# Recognition of the copper chaperone CopZ by an antibody Fv

An arginine projected from one helix of CopZ, a copper chaperone from Carnobacteriaceae, offering a positive charge on an otherwise acid-rich site. That site spanned two helices and their adjoining loops, and the binder facing it was an antibody Fv.

Target sequence: MRKEITIEGMKCEGCSNAVKQRFLGVEGVNDVVVNLEAKSALIEGNSAIDENELRESLSDTNYSVVGIKEMDA

Starting design: VH: QVQLVQSGAEVKKPGSSVKVSCKASGGTLSNSRVSWVRQAPGQGLEWMGGIHLIDGITNYAQKFQGRVTITADESSAYMELSSLRSEDTAVYYCATGPRGRPGKYFQYWGQGTLVTVSS VL: DIQMTQSPSTLSASVGDRVTITCRASQNVKYFLAWYQQKPGKAPNLLIYKADKLGTGVPSRFSGSGSGTEFTLTISSLQPDDLATYYCQQYSKTTTFGQGTKVEVK

Co-folded model of the target and the binder:
């Protein structure tokens, strides 16, 4: 399972690491690759990933999930 | 397991400030969210604010905005409350969730620090 | 702010009774709801997170249910050790606690 997450508010390398680490805490997420320039994160897991937990992981920040797209390799 | 140890009880005068510390003894606070929750005598639990150590982002309850400052380093978190009033007499707890989890719920609690504000 | 209202404020029950405590949120908090037990003179202990997940080491007689705005903590068979005050907490954006429910064991 792969998802592309579009995120507003990421402006620096520290921001992208923070998003990466917060997403890695979500159940079912095994890997996170953040692309700061594209304002996106690619997440991978081998079980269902709860989109509400992804949003909640950032809910106390100025970053926000603005789109979630299922990916096929 | 994380064990949170807080600084000792304090007696303060109105108008002064207090700074309470919270230290992790079974590991570090890195990648942790630390919150401060107080409880006045005979009253319920009241969240004051918190800090996420991965990025230093703080959030404060509206009631305490402007009076509370929460800071942290790798092993300790601190809560400073200014312009103290008698209504600020309470036990102050630090609390954290499971390491590396995004939820803002509290699995680990410090022992509490009594702050008494009296004239 | 999201208001959390618990009911009842106090209750008294016998050992072995099924006890139910409710918590109502003023806004939809999805499943971002936790329950705590606090005994006199001690820090709270986590019972339930994500509305229905047991915390580490919590006896199976405790269970949680609900989503959105209505939540329930159930103690299937009340024990003497369950004398405490119970709090719900929403954590969907900020954090707000309910006012507490004091449980007395007859």
């Amino acid at each position: 399972m792969r998802k592309e997450i579009t995120i507003e508010g990421m402006k620096c390398e520290g921001c992208s690491n923070a998003v990466k680490q917060r997403f890695l805490g979500v159940e079912g997420v095994n890997d996170v690759v953040v692309n700061l320039e594209a304002k996106s994160a690619l997440i991978e897991g081998n079980s269902a990933i709860d989109e509400n937990e992804l949003r909640e992981s950032l809910s106390d920040t100025n970053y926000s999930v603005v789109g979630i797209k299922e990916m096929d390799a | 397991q994380v064990q949170l140890v807080q600084s000792g009880a304090e007696v303060k005068k109105p108008g002064s400030s207090v700074k309470v510390s919270c230290k992790a003894s079974g590991g570090t606070l890195s990648n942790s969210r630390v919150s401060w929750v107080r409880q006045a005598p005979g009253q319920g639990l009241e969240w004051m604010g918190g800090i996420h150590l991965i990025d230093g982002i703080t959030n404060y309850a509206q009631k305490f905005q402007g009076r509370v400052t929460i800071t942290a380093d790798e092993s300790s978190a601190y809560m400073e409350l200014s312009s103290l009033r008698s209504e600020d007499t309470a036990v102050y707890y630090c609390a954290t969730g499971p390491r590396g989890r995004p939820g803002k719920y509290f699995q680990y609690w410090g022992q509490g620090t009594l702050v008494t504000v009296s004239s | 702010d999201i208001q959390m209202t618990q009911s009842p404020s106090t209750l008294s029950a016998s050992v072995g009774d099924r006890v139910t405590i409710t918590c109502r949120a003023s806004q939809n908090v999805k499943y971002f709801l936790a329950w705590y037990q606090q005994k006199p003179g001690k820090a709270p202990n986590l019972l339930i997170y994500k509305a229905d997940k047991l915390g580490t080491g919590v006896p199976s007689r405790f269970s949680g249910s609900g989503s959105g705005t209505e939540f329930t903590l159930t103690i299937s068979s009340l024990q003497p050790d369950d004398l405490a005050t119970y709090y719900c907490q929403q954590y969907s954006k900020t954090t707000t606690f309910g006012q507490g429910t004091k449980v007395e064991v007859k």

All structures and binding changes described here were a computational model's predictions, not observations. Binder residues are marked HC (heavy chain) or LC (light chain) and numbered sequentially along each chain. Unmarked residues belong to the target.

At the start, HC CDR-H2 lay against Ala18, Gln21 and Arg22, while CDR-H3 reached Gly25 and Glu56, and the light chain covered Asp50, Asn52 and Glu53.

## HC Pro102Ala

Predicted affinity after HC Pro102Ala stood above that of the starting design. The CDR-H3 proline had rested against Gly25, Val26 and Ser57. Alanine gave up Ser57 but added a main-chain hydrogen bond with Gly25, and HC Lys104 gained one to the Glu56 backbone. Proline lacks an amide hydrogen and constrains the chain, so its removal probably let the loop bond more readily. The change was kept.

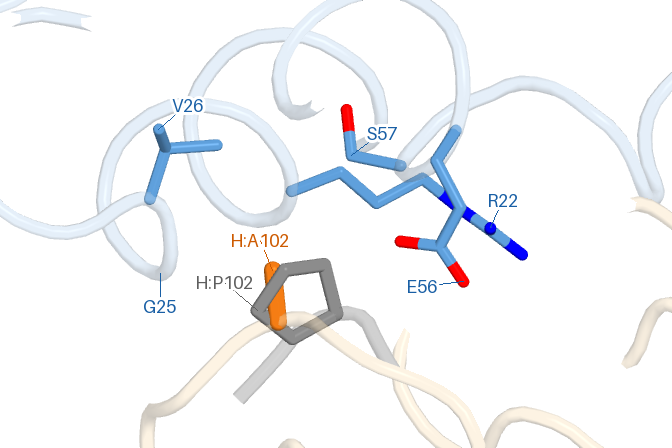
HC Pro102Ala near Gly25, Val26, Glu56 and Ser57, with the old side chain gray, the new one orange and target residues blue. These views use one predicted model apiece and draw its polar contacts as dashes; a bond that most other predictions lack is treated as absent in the text.

## HC Gly103Ile and LC Lys93Thr

Together, HC Gly103Ile and LC Lys93Thr seemed in the model to hurt binding. The glycine's backbone had hydrogen-bonded to Glu56, whereas isoleucine made no lasting contact, and neighbouring HC Ala102 lost Gly25 and Val26. In CDR-L3, threonine merely brushed Ser59, much as lysine had. The losses pointed toward CDR-H3, although this variant could not separate the changes.

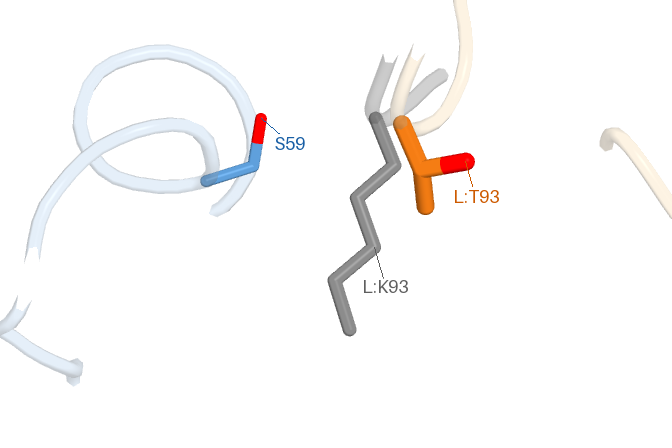
LC Lys93Thr beside Ser59.

## HC His52Asp

HC His52Asp was probably a looser binder than the best design so far, by prediction. Histidine in CDR-H2 had lain against Arg22. Aspartate kept that contact and added a salt bridge, but also brought negative charge close to Asp60. Repulsion and the cost of stripping water from a carboxylate may have outweighed the new ion pair.

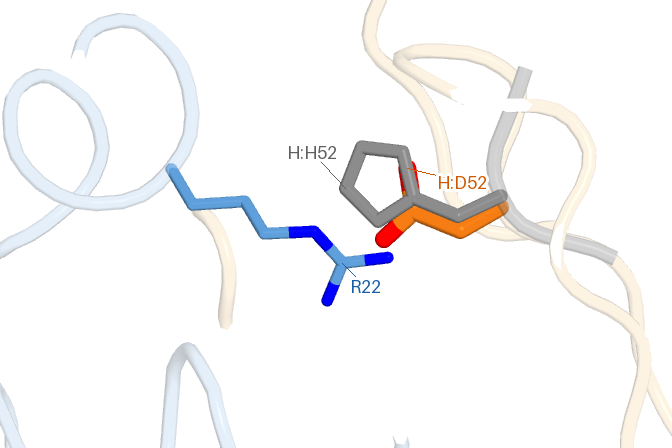
HC His52Asp beside Arg22.

## HC Gly103Val

For HC Gly103Val, the computation gave weaker binding. The backbone bond to Glu56 disappeared, and HC Ala102 again let go of Gly25 and Val26. HC Arg101 gained a hydrogen bond to Gly25 and a salt bridge with Glu27, without making up the loss. Both branched replacements had disturbed the same contacts, suggesting that this turn needed glycine's small size or backbone freedom.

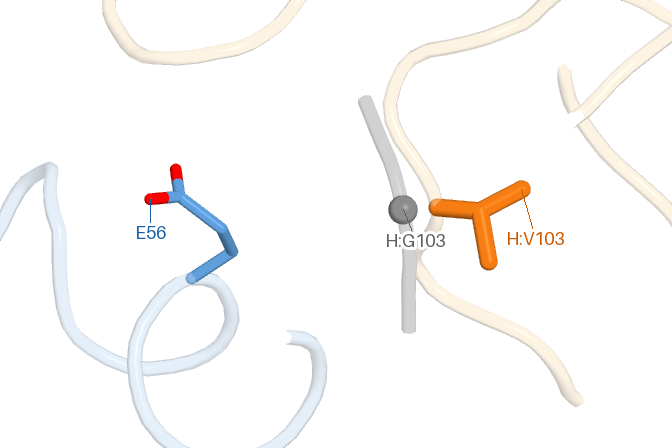
HC Gly103Val near Glu56.

## HC Arg33Met, LC Phe32Leu and LC Ser92Ala

With HC Arg33Met, LC Phe32Leu and LC Ser92Ala, the binder was expected to grip far more loosely than the best design so far. The CDR-H1 arginine had paired with Asp60, the CDR-L1 phenylalanine had covered Asn52, Glu53 and Glu56, and the CDR-L3 serine's backbone had bonded to Ser59. No reliable complex emerged. Losing both a charge and a broad ring was a plausible cause, but no single change could be blamed.

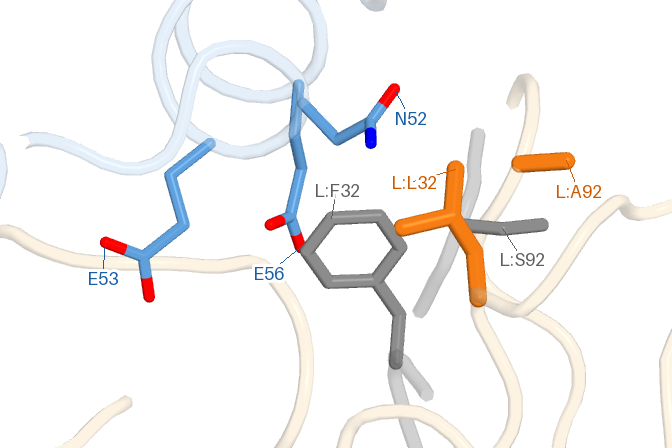
LC Phe32Leu and LC Ser92Ala with Asn52, Glu53 and Glu56.

## LC Lys30Asn

The predicted verdict on LC Lys30Asn was an improved binder. The CDR-L1 lysine had hydrogen-bonded to Asn52. Asparagine simply nestled against that residue, and LC Tyr91 came into contact with Glu56. A shorter, less mobile side chain may have let the light chain settle better. The change was carried forward.

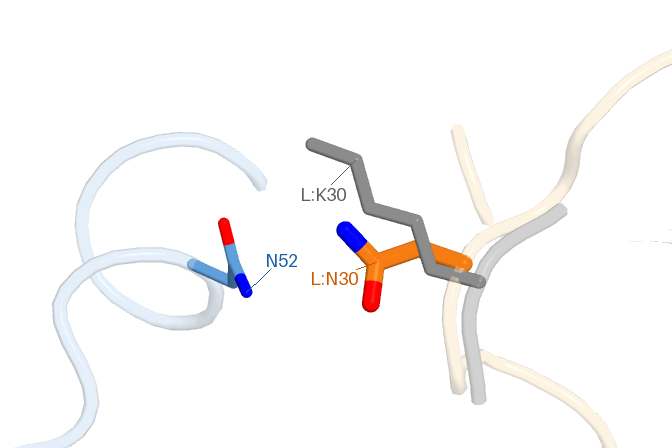
LC Lys30Asn beside Asn52.

## LC Lys93Arg

Modelled affinity after LC Lys93Arg fell below that of the best design so far. Lysine had only grazed Ser59 and Asp60, while arginine leaned on Ser59. Elsewhere, HC Ala102 lost Val26, and HC Lys104 lost its backbone-mediated hydrogen bonds with Glu56. In this setting, the local gain apparently came at the expense of CDR-H3.

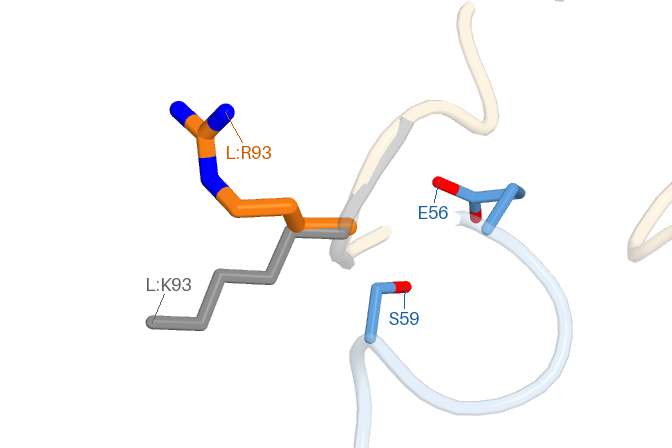
LC Lys93Arg with Glu56 and Ser59.

## HC Asn31Gly, HC His52Phe and LC Lys93Arg

The combination of HC Asn31Gly, HC His52Phe and LC Lys93Arg appeared to help predicted binding. HC position 31 made no stable contact before or after. Phenylalanine took over histidine's place against Arg22, where an aromatic face can favor a cation without repelling Asp60. LC Arg93 now bonded to Ser59 through its backbone, although HC Ala102 packed less against Gly25.

Because the arginine alone had been unfavorable, the gain presumably depended on one or both HC changes. All three were kept.

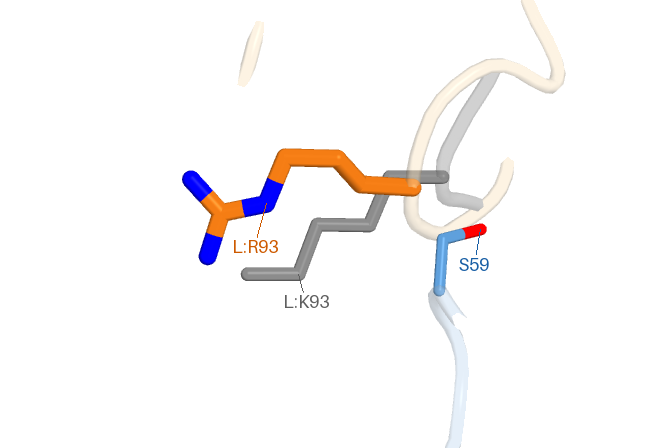
LC Lys93Arg beside Ser59.

## HC Ile54His and HC Asp55Ile

HC Ile54His with HC Asp55Ile was flagged by the model as probably far looser than the best design so far. At the CDR-H2 tip, isoleucine had touched Gln21, while aspartate had rested on Ala18 and formed a salt bridge with Arg22. The variant could not be placed with confidence. Removing the arginine's counter-charge was a likely contributor, though the histidine's share remained unknown.

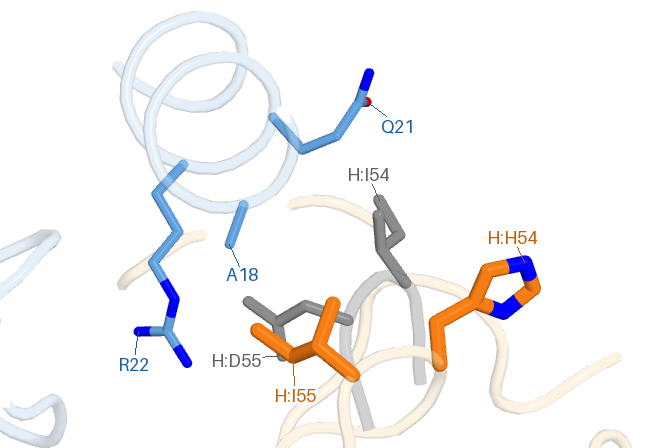
HC Ile54His and HC Asp55Ile with Ala18, Gln21 and Arg22.

## HC Gly100Asn

Computed binding was essentially unaltered by HC Gly100Asn. This CDR-H3 glycine had skimmed Leu24 and Gly25, and asparagine skimmed only Gly25. Unlike HC position 103, this peripheral position seemed to have room for a side chain, but the amide found no partner. Glycine was retained.

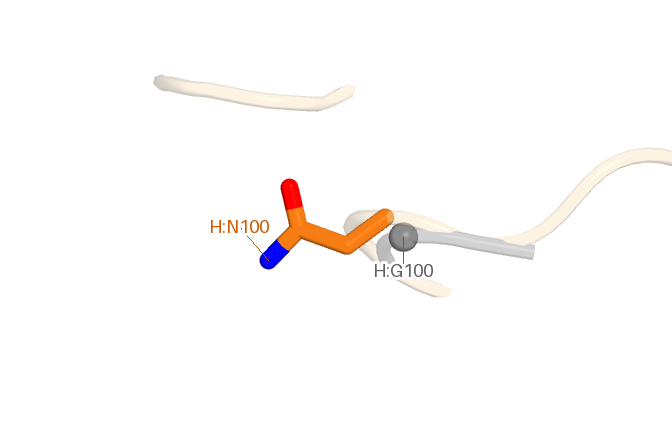
HC Gly100Asn, with no target residue close enough to be drawn.

## HC Ile54Thr

Once HC Ile54Thr was made, the binder was predicted to hold about as tightly as the best design so far. Threonine lay against Gln21 as isoleucine had, and HC Ala102 regained its packing on Gly25. The Gln21 contact apparently did not require a large hydrophobic group. The change was not adopted.

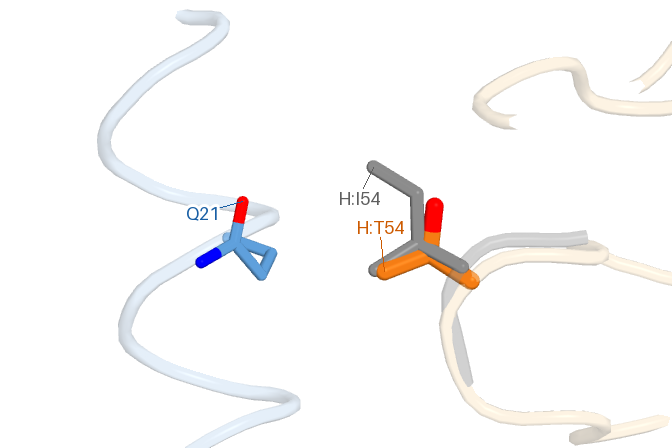
HC Ile54Thr beside Gln21.

## HC Arg33Phe

HC Arg33Phe was judged an impaired binder in the prediction. Despite lying near the like-charged Arg22, the arginine had formed a salt bridge with Asp60 and a hydrogen bond to the Ser57 backbone. Phenylalanine could do neither and made no lasting contact. HC Gly103 and HC Lys104 also lost their backbone bonds to Glu56, suggesting that the arginine helped seat CDR-H3.

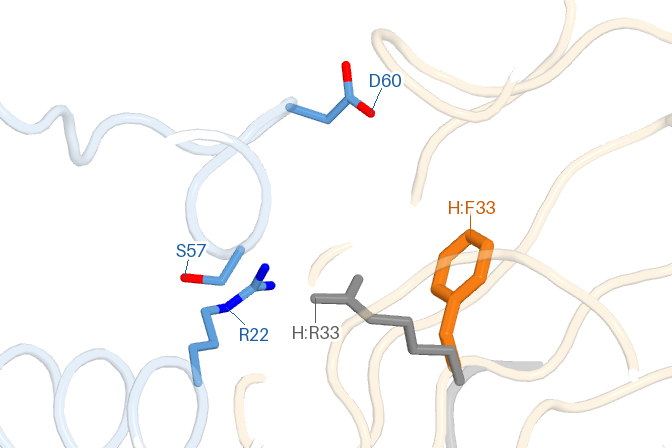
HC Arg33Phe with Arg22, Ser57 and Asp60.

## HC Asp55Trp, HC Asn59Arg and HC Gly100Leu

After HC Asp55Trp, HC Asn59Arg and HC Gly100Leu, predicted affinity stood far below that of the best design so far. The aspartate had paired with Arg22, the CDR-H2 asparagine had bonded to the Asp60 backbone, and the glycine had been peripheral. No dependable binding geometry was found. Lost polar partners and added bulk could each have contributed.

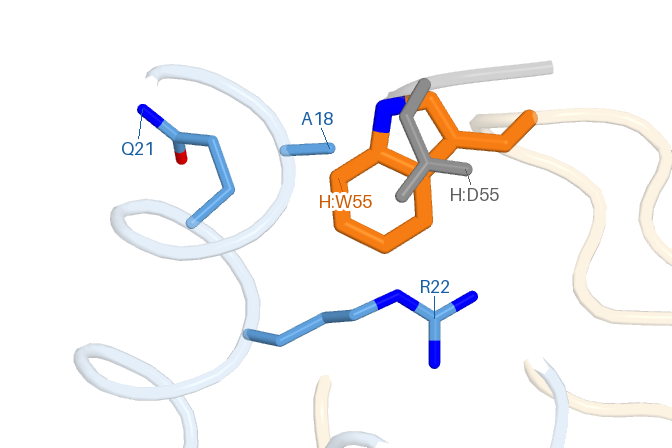
HC Asp55Trp with Ala18, Gln21 and Arg22.

## HC Phe52Leu, HC Ile57Thr and LC Arg93Lys

HC Phe52Leu, HC Ile57Thr and LC Arg93Lys together seemed to hurt modelled binding severely. Phenylalanine had covered Arg22, the CDR-H2 isoleucine had lain against Thr61 and Tyr63, and the arginine's backbone had bonded to Ser59. The variant's placement was too uncertain to assign new contacts. Earlier designs had accommodated LC Lys93, so suspicion fell mainly on the loss of aromatic and hydrophobic surface from CDR-H2.

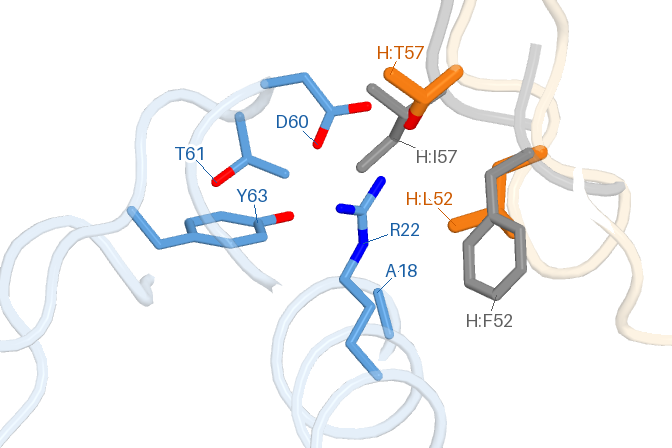
HC Phe52Leu and HC Ile57Thr with Ala18, Arg22, Asp60, Thr61 and Tyr63.

## HC Asp55Tyr, HC Asn59Ser and LC Tyr91Asp

The variant carrying HC Asp55Tyr, HC Asn59Ser and LC Tyr91Asp was predicted to be far looser than the best design so far. The original residues had engaged Arg22, Asp60 and Glu56, respectively, and the replacements yielded no trustworthy complex. Besides removing the Arg22 salt bridge, the changes put an acid where tyrosine had touched Glu56, inviting repulsion. Every variant lacking HC Asp55 had fared very poorly, though each carried other changes.

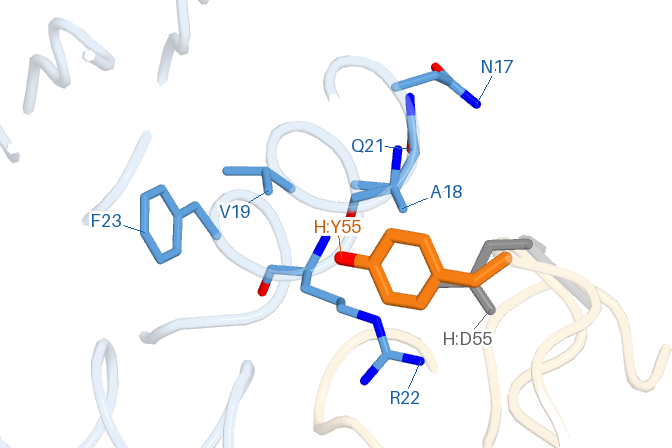
HC Asp55Tyr, laid onto the earlier design's pose, with Asn17, Ala18, Gln21 and Arg22.

## HC Ile54Leu and HC Thr58Ile

For HC Ile54Leu with HC Thr58Ile, the computation gave tighter binding. Leucine preserved the Gln21 contact and added a hydrogen bond from its backbone to Asn17. HC position 58 had no steady partner in either form. Branching farther from the main chain may have let the CDR-H2 tip adjust, but an indirect effect of HC Ile58 could not be excluded. Both changes were kept.

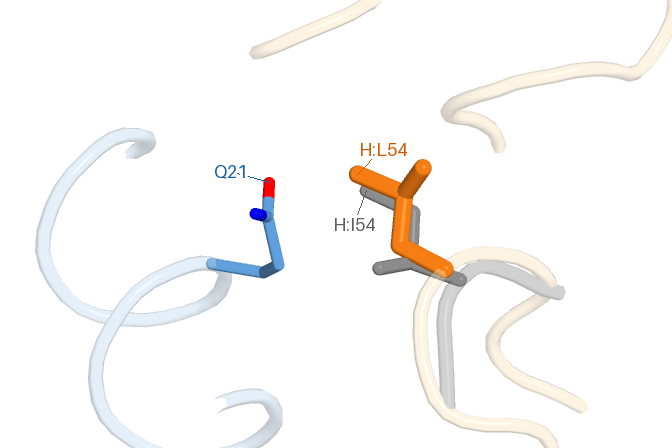
HC Ile54Leu beside Gln21.

## The final design

The best design overall carried HC Asn31Gly, His52Phe, Ile54Leu, Thr58Ile and Pro102Ala, together with LC Lys30Asn and Lys93Arg. Its interface was modelled with confidence, and its predicted binding was far better than that of the start.

Final sequence: VH: QVQLVQSGAEVKKPGSSVKVSCKASGGTLSGSRVSWVRQAPGQGLEWMGGIFLLDGIINYAQKFQGRVTITADESSAYMELSSLRSEDTAVYYCATGPRGRAGKYFQYWGQGTLVTVSS VL: DIQMTQSPSTLSASVGDRVTITCRASQNVNYFLAWYQQKPGKAPNLLIYKADKLGTGVPSRFSGSGSGTEFTLTISSLQPDDLATYYCQQYSRTTTFGQGTKVEVK

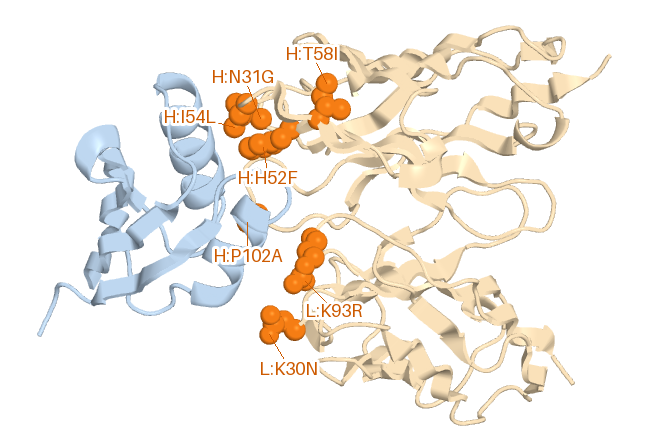
The final complex, with the target pale blue, the binder pale orange and side chains that differ from the start as orange spheres.

## What CopZ asked of a binder

Around Arg22, the predictions favored an aromatic ring at HC 52 and an aspartate at HC 55, although support for both came from combined changes. Against Gln21, HC 54 accepted threonine or isoleucine, and leucine belonged to the best design.

Along the acidic helix and the loop after it, they favored positive partners: HC Arg33 for Asp60, with HC Lys104 for Glu56 and LC Lys50 for Glu53, the two lysines retained but never varied. LC Tyr31, Phe32 and Tyr91 supplied aromatic cover, and asparagine suited LC 30 beside Asn52. In CDR-H3, alanine at HC 102 and glycine at HC 103 allowed main-chain bonds to Gly25 and Glu56.

The predictions argued against branched side chains at HC 103, an acid at HC 52, and removal of the charged partners of Arg22 and Asp60. They also gave little reason to pursue a new salt bridge that brought like charges together or cost the CDR-H3 backbone its hold.